# Side-chain swaps in a minibinder against a DsbA family protein

## The starting design

The starting design was a helical minibinder of 69 residues, directed against a DsbA family protein from Actinomycetes. How it sat on the target was uncertain, as modelling gave it no reliable placement. All structures and binding outcomes described here were computed, with no affinity measurements behind them.

Target sequence: MHDAGDVEIEVLVVPDCPNRHLAAERLRQALGKAGLHTTGFTTRVIADQADAKRTGFTGSPTILIDGHDPFAEPGAAPALSCRLYRTPDGPAGAPGLDQLRQVLRAAADTGTGL

Starting binder sequence: SPDEIARVKRQVRAALEAGDPARLKAKGVELARLLGNPPIHNYFERNPPSKLPTSDPWVQEVVEYVISQ

A model of the two together, with the target as the first chain:
């Protein structure tokens, strides 16, 4: 496995968020559809406010791609709570599949830029 | 309870129809707690009334979503 085109992905969750598995499932599917078949992700539990502030965690689940939340909302405060995503299919507890595929593709293209 | 959920759903709809973002926020929080829906609860709790204009299609879509629960 080489680094060209690789992205680093981390899923941040609180212990109680019911949408953590939905996010993980959609992320796996989006990785496949983006052509990133060997790319994995790690999951990290955010358990206290100090950690939320340090990581910029504004709610569960958060998906970091190369250390950045592609769905960040301006002005959102750090929070140990679930968050609402705006998706093409309406409000949801996790990003949509195509939204994830697009941000993953963009990150992979940037990583392989000349 | 089912009766309380139905009552608060009607109140959320009434607030939207009345163009009353402050009441919409308060009733949206109440409904989301009754339904046990943390993402919706946080959406209404985090936003002041000025960020919940009843004419905003997204606000309307969130309201229709939570009422359908």

Each mutant was built on the current lead, the best design up to that point, and compared with it. Swaps always refer to the binder, and target residues are identified as such.

## Helices 3 and 4

The P39F mutant, altered in helix 3, was predicted to bind less tightly than the starting design. The swap replaced a compact proline, which restrains the backbone, with a large aromatic side chain. Neither design could be placed reliably on the target, so contacts could not explain the loss, and the swap was dropped.

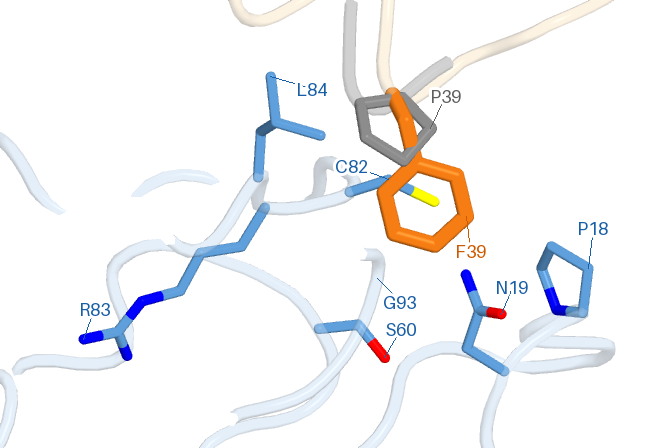
The P39F swap near target P18, C82, R83 and L84, with the old side chain in gray, the new one in orange and target residues in blue. Here and below, any dashes link polar atoms that lie close in one sampled model; a bond that most other predictions lack is treated as absent in the text.

The modelled effect of R46K+W58K was to reduce binding. The first swap kept a positive charge in helix 3, while the second replaced a broad aromatic ring in helix 4 with a flexible, charged chain. The placement remained uncertain, and the loss could not be assigned to either swap. The starting design stayed the current lead.

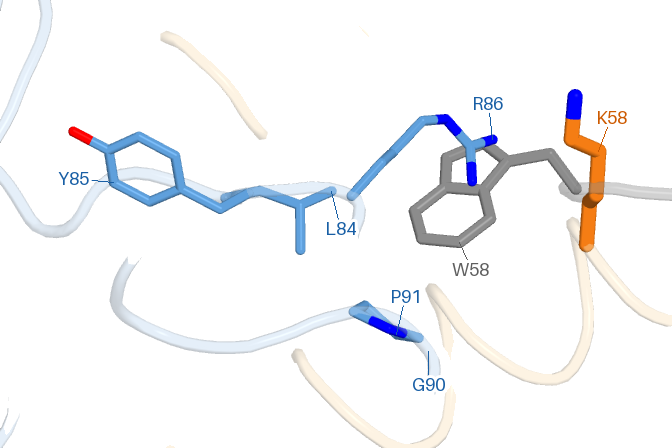
The W58K swap with target L84, Y85, R86, G90 and P91.

V62F, set against the current lead, was weaker in predicted binding. This helix 4 position stayed hydrophobic but became much bulkier. The ring may have been too large for the site, although no dependable model of the complex was available to support that inference. The valine was retained.

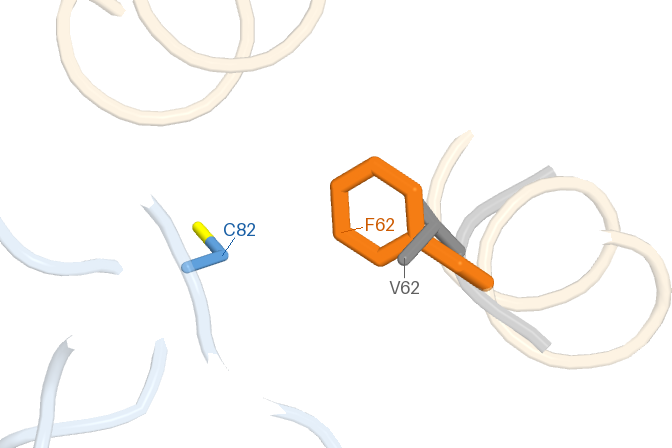
The V62F swap near target C82, with the old binder superimposed on the new pose.

R46K+Y65L was expected to leave the binder holding the target less tightly. Lysine offered fewer hydrogen-bond donors than arginine in helix 3, and leucine removed an aromatic ring from helix 4. Again there were no trustworthy contacts to interpret, and neither swap was kept. Both mutants containing R46K had fared worse, but that swap was never tested alone.

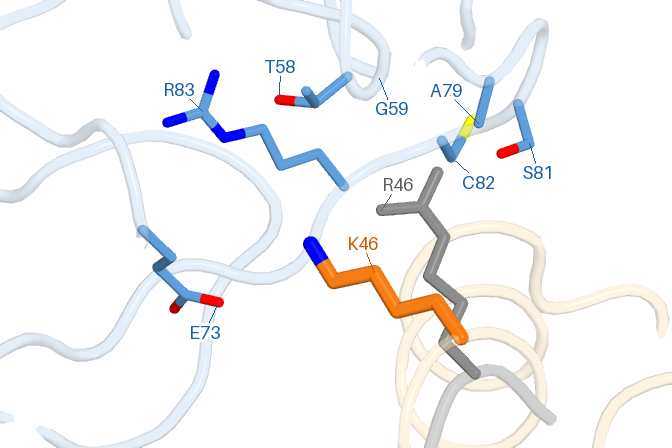
The R46K swap with target residues including E73, A79, S81, C82 and R83.

For the Y65W mutant, predicted binding improved. The binder now took up a defined position, with W65 of helix 4 lying against target G90 and P91. Glycine leaves the backbone exposed and proline presents a nonpolar ring, so the wider face of tryptophan plausibly covered this loop better than tyrosine could. The mutant became the current lead.

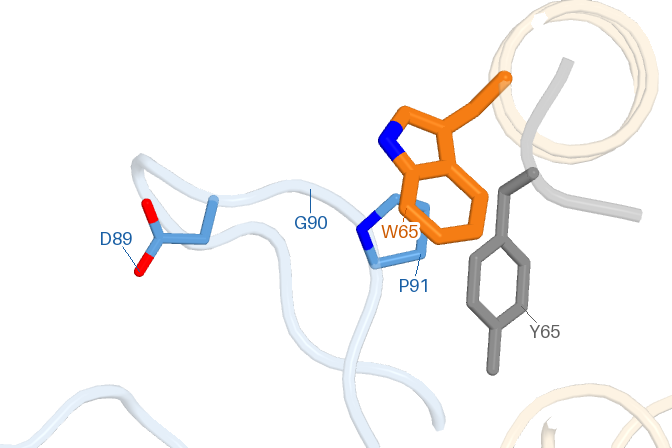
The Y65W swap beside target D89, G90 and P91.

D56N+V66L amounted to a predicted upgrade to binding. D56N removed a negative charge from a binder loop, and V66L placed a larger residue with a greater preference for helices in helix 4. Neither position made a persistent target contact before or after, so the contacts did not explain the gain. An indirect effect on the binder's own structure was possible. Both swaps were carried forward.

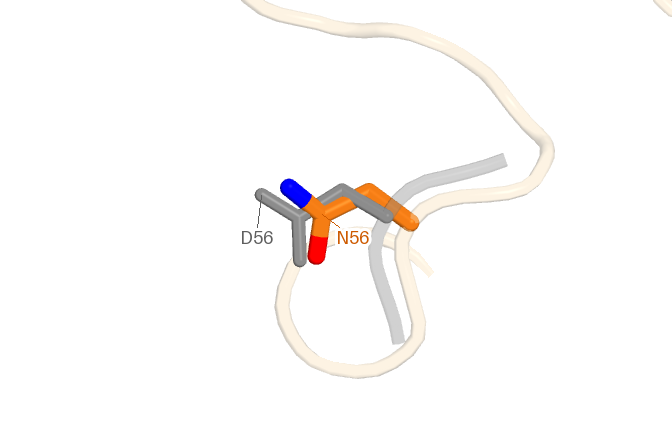
The D56N swap, with no target residue near enough to be shown.

## The surface facing the target's loops

The I40T+R46E mutant was predicted to bind less tightly than the current lead. In helix 3, I40 had rested against target L84 and P91, which the smaller, more polar threonine only grazed. R46 had lain against target P18 and C82, and glutamate kept only the C82 contact while reversing the charge. Either swap could have accounted for the loss, and both were discarded.

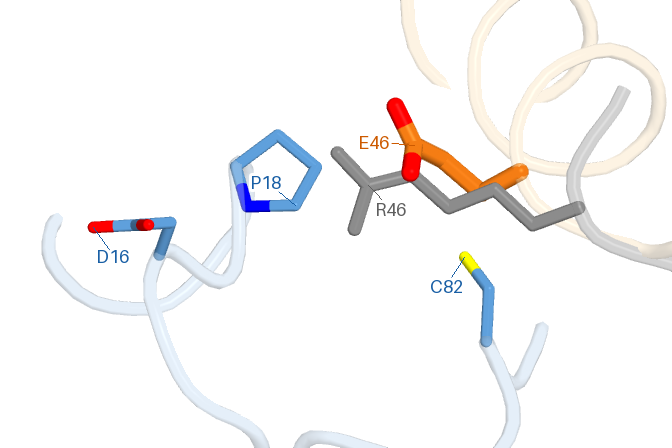
The R46E swap with target D16, P18 and C82.

In essence, W58Q lowered computed binding. The tryptophan in helix 4 had spread across target L84, Y85, R86 and P91. Glutamine formed a hydrogen bond to the backbone of target L84 but gave up that packing. The polar contact apparently could not replace a broad ring covering the loop, so W58 was retained.

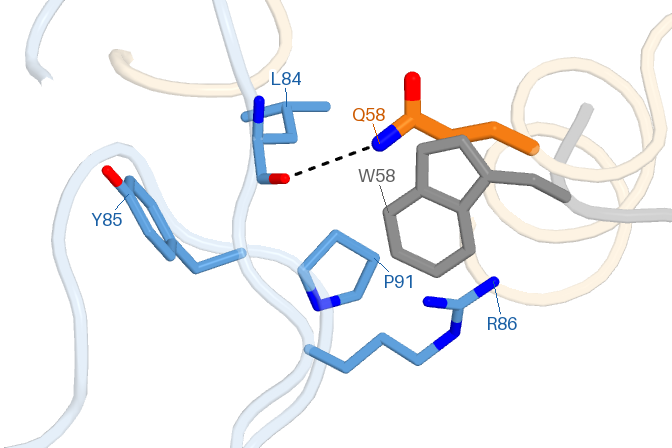
The W58Q swap facing target L84, Y85, R86 and P91.

Compared with the current lead, N47E+E61Q was far weaker in predicted binding. The loop residue N47 had only brushed target S81 and C82, and glutamate there made a hydrogen bond to the backbone of target C82. In helix 4, E61 had packed against target R86 and formed a salt bridge with it, whereas the neutral glutamine made only a hydrogen bond. Loss of the charge pair was a plausible cause, but a cost from the new charge at position 47 could not be excluded. Neither swap was kept.

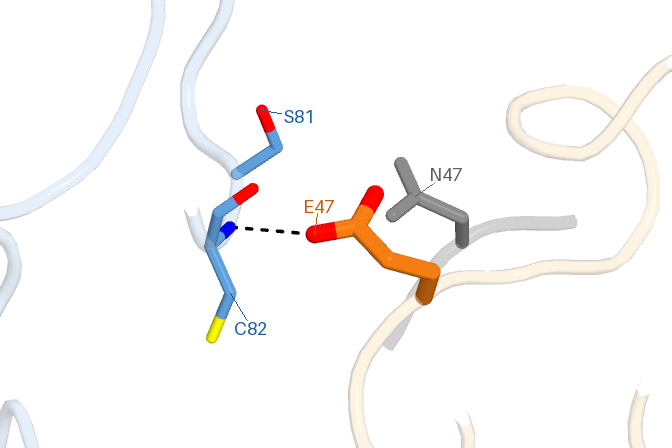
The N47E swap beside target S81 and C82.

W58Y was expected to leave the binder attached far less tightly. Where tryptophan had covered target L84, Y85, R86 and P91, the tyrosine mutant could no longer be positioned on the target with any certainty. Aromatic character alone therefore seemed insufficient, and the site probably depended on the size and shape of tryptophan's fused rings. The current lead was unchanged.

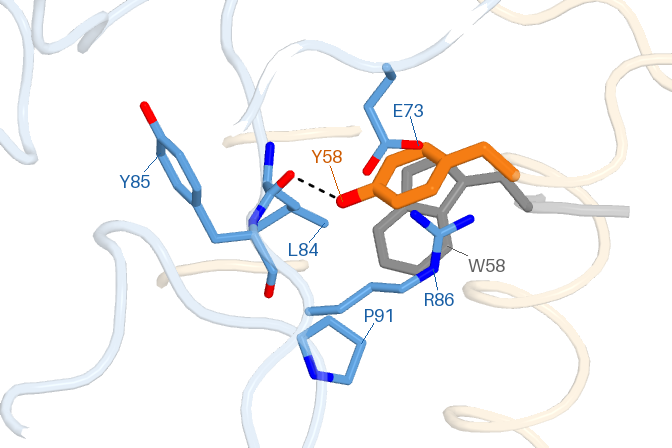
The W58Y swap with target E73, L84, Y85, R86 and P91.

## The connecting loop and its flanking helices

For the K51Q mutant, modelled binding to the target improved. K51, in the loop between helices 3 and 4, had made no lasting target contact, while glutamine lightly touched target A79 and S81. Nearby, binder N47 gained packing against target C82 as binder R46 lost it. A neutral amide may have approached this target loop more easily than a charged lysine, although the light contact was only a partial explanation. The mutant became the current lead.

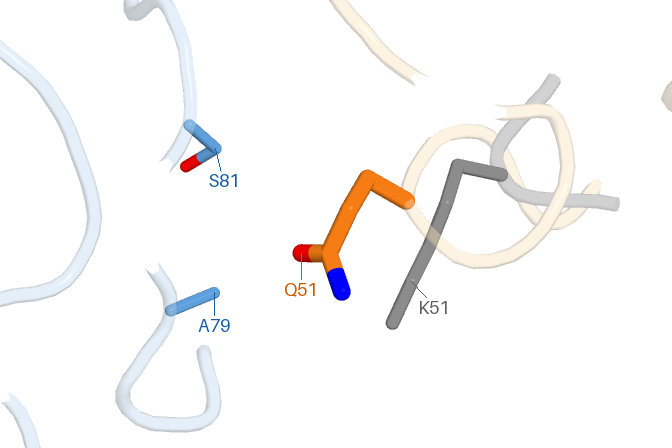
The K51Q swap near target A79 and S81.

I40A+W65Y represented a large downgrade in predicted binding. I40 had rested on target P91, whereas alanine only just reached target L84. The restored tyrosine at position 65 still lay against target G90 and P91, but binder V62 lost its contact with that proline. Thinner coverage of target P91 was a likely cause, consistent with the earlier gain from Y65W. The share due to each swap was unresolved, and both were rejected.

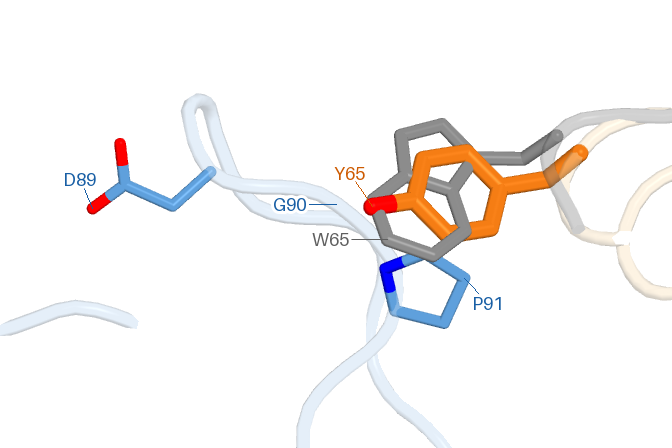
The W65Y swap beside target D89, G90 and P91.

The V62S mutant was predicted to bind far less tightly than the current lead. Valine had fitted against target L84 and P91, while serine made only marginal contact with the leucine. Binder W65 picked up a contact with target D89, which evidently did not compensate. A small hydroxyl side chain probably left this nonpolar site underfilled, and the swap was dropped.

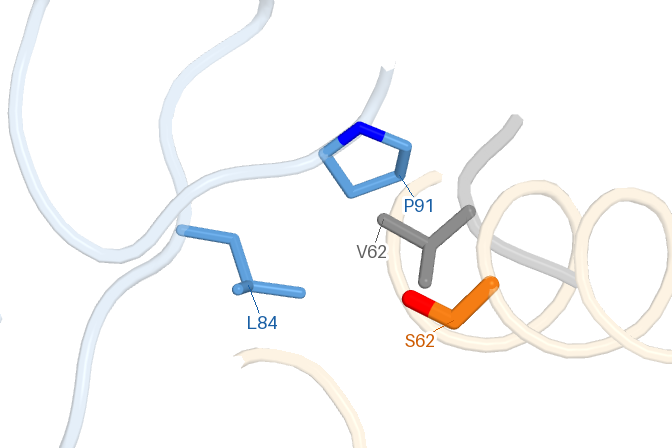
The V62S swap with target L84 and P91.

The computed effect of W58D was a sharp reduction in binding. Aspartate formed a salt bridge with target R86, but tryptophan's packing across target L84, Y85, R86 and P91 disappeared, and binder V62 lost contact with target P91. As with glutamine, a new polar interaction appeared to be a poor exchange for the surface covered by the ring. W58 stayed in the current lead.

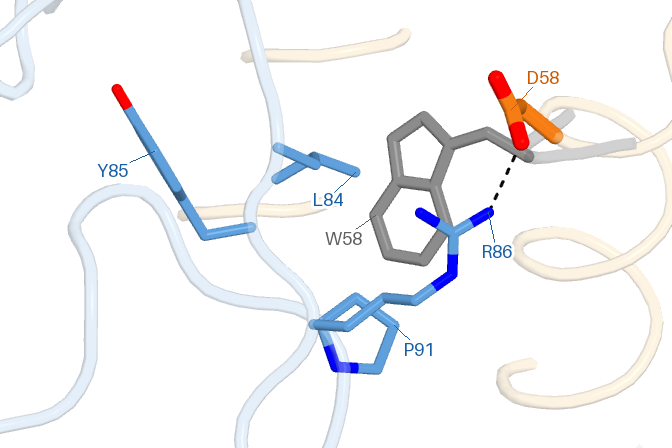
The W58D swap facing target L84, Y85, R86 and P91.

P39A+V62I, set against the current lead, was stronger in predicted binding. P39 had leaned on target A92, whereas alanine skimmed target L84 and G93. Isoleucine kept valine's contacts with target L84 and P91, and binder R46 gained a hydrogen bond to the backbone of target P15.

Isoleucine's extra carbon may have filled the site better without the bulk of phenylalanine, or removing the proline may have let helix 3 settle differently. Neither swap was tested alone, and both passed into the current lead.

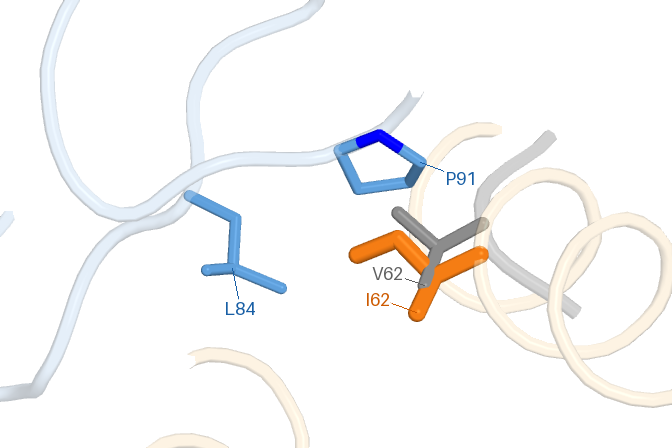
The V62I swap with target L84 and P91.

Repeated on this new lead, W58D was expected to leave binding far weaker. Here W58 had made a hydrogen bond to the backbone of target L84 as well as covering target L84, Y85, R86 and P91. Aspartate again paired with target R86, but it also sat near the like charge of target E73. Binder Y43 lost its packing against target C82, and binder I62 against target P91. The large loss in both backgrounds suggested that the tryptophan also helped seat other interface residues, and it was retained.

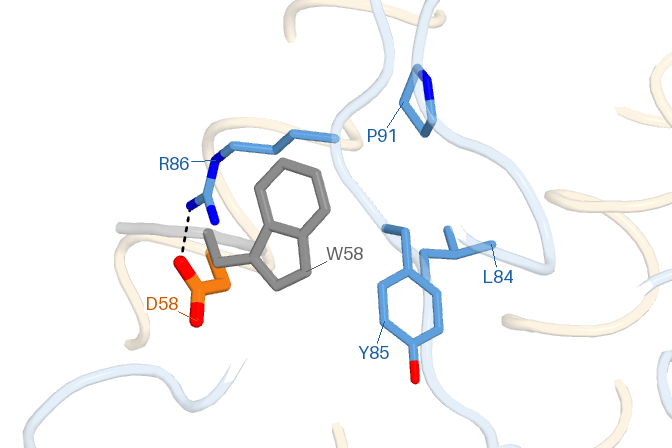
The W58D swap shown with target L84, Y85, R86 and P91.

For the N47L mutant, predicted binding deteriorated. In the current lead, this loop asparagine lay against target C82 and formed a hydrogen bond to its backbone. Leucine, whose side chain cannot make that bond, rested on target S81 instead. Binder R46 regained contact with target C82, but binder Y43 lost it, and binder E61 no longer packed against target R86. The exposed target backbone seemed better served by a small polar amide, and the swap was not kept.

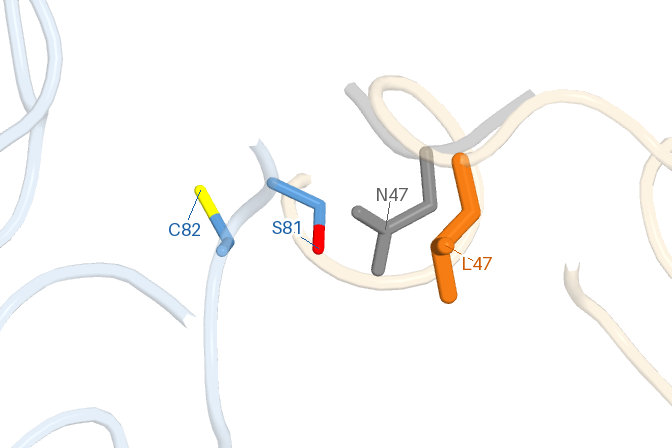
The N47L swap beside target S81 and C82.

## The interface as a whole

The best design overall was the lead established by P39A+V62I, which differed from the start by P39A+K51Q+D56N+V62I+Y65W+V66L. It was predicted to bind far better than the starting design, and its interface was modelled with confidence.

Final binder sequence: SPDEIARVKRQVRAALEAGDPARLKAKGVELARLLGNPAIHNYFERNPPSQLPTSNPWVQEIVEWLISQ

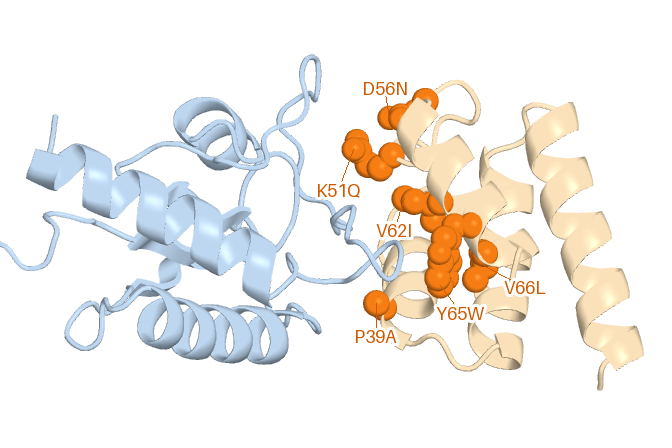
The whole final complex, with the target in pale blue, the binder in pale orange and the side chains that differ from the start as orange spheres.

The predictions favored a binder that covered the target loop from L84 to P91 with well-fitted nonpolar side chains. Helix 4 supplied tryptophan at position 58 for broad packing, a medium-sized aliphatic residue at 62 against target L84 and P91, and tryptophan at 65 over target G90 and P91. Binder I40 added cover on the same proline, and binder E61 paired with target R86, although these two positions were tested only in double swaps.

Along the rest of the site, the favored design met exposed target backbone with polar groups. Binder R46 formed hydrogen bonds to target P15 and D16, and binder N47 to target C82, while the neutral binder Q51 rested on target S81. Binder N42 and Y43, which were never varied, added packing against target P18 and against target C82 and L84, respectively.

The predictions disfavored smaller or polar replacements for W58, even those that gained a salt bridge, as well as serine at 62 and leucine at 47. With less certainty, they also argued against phenylalanine at 39 or 62, shrinking I40, replacing R46 and neutralizing E61.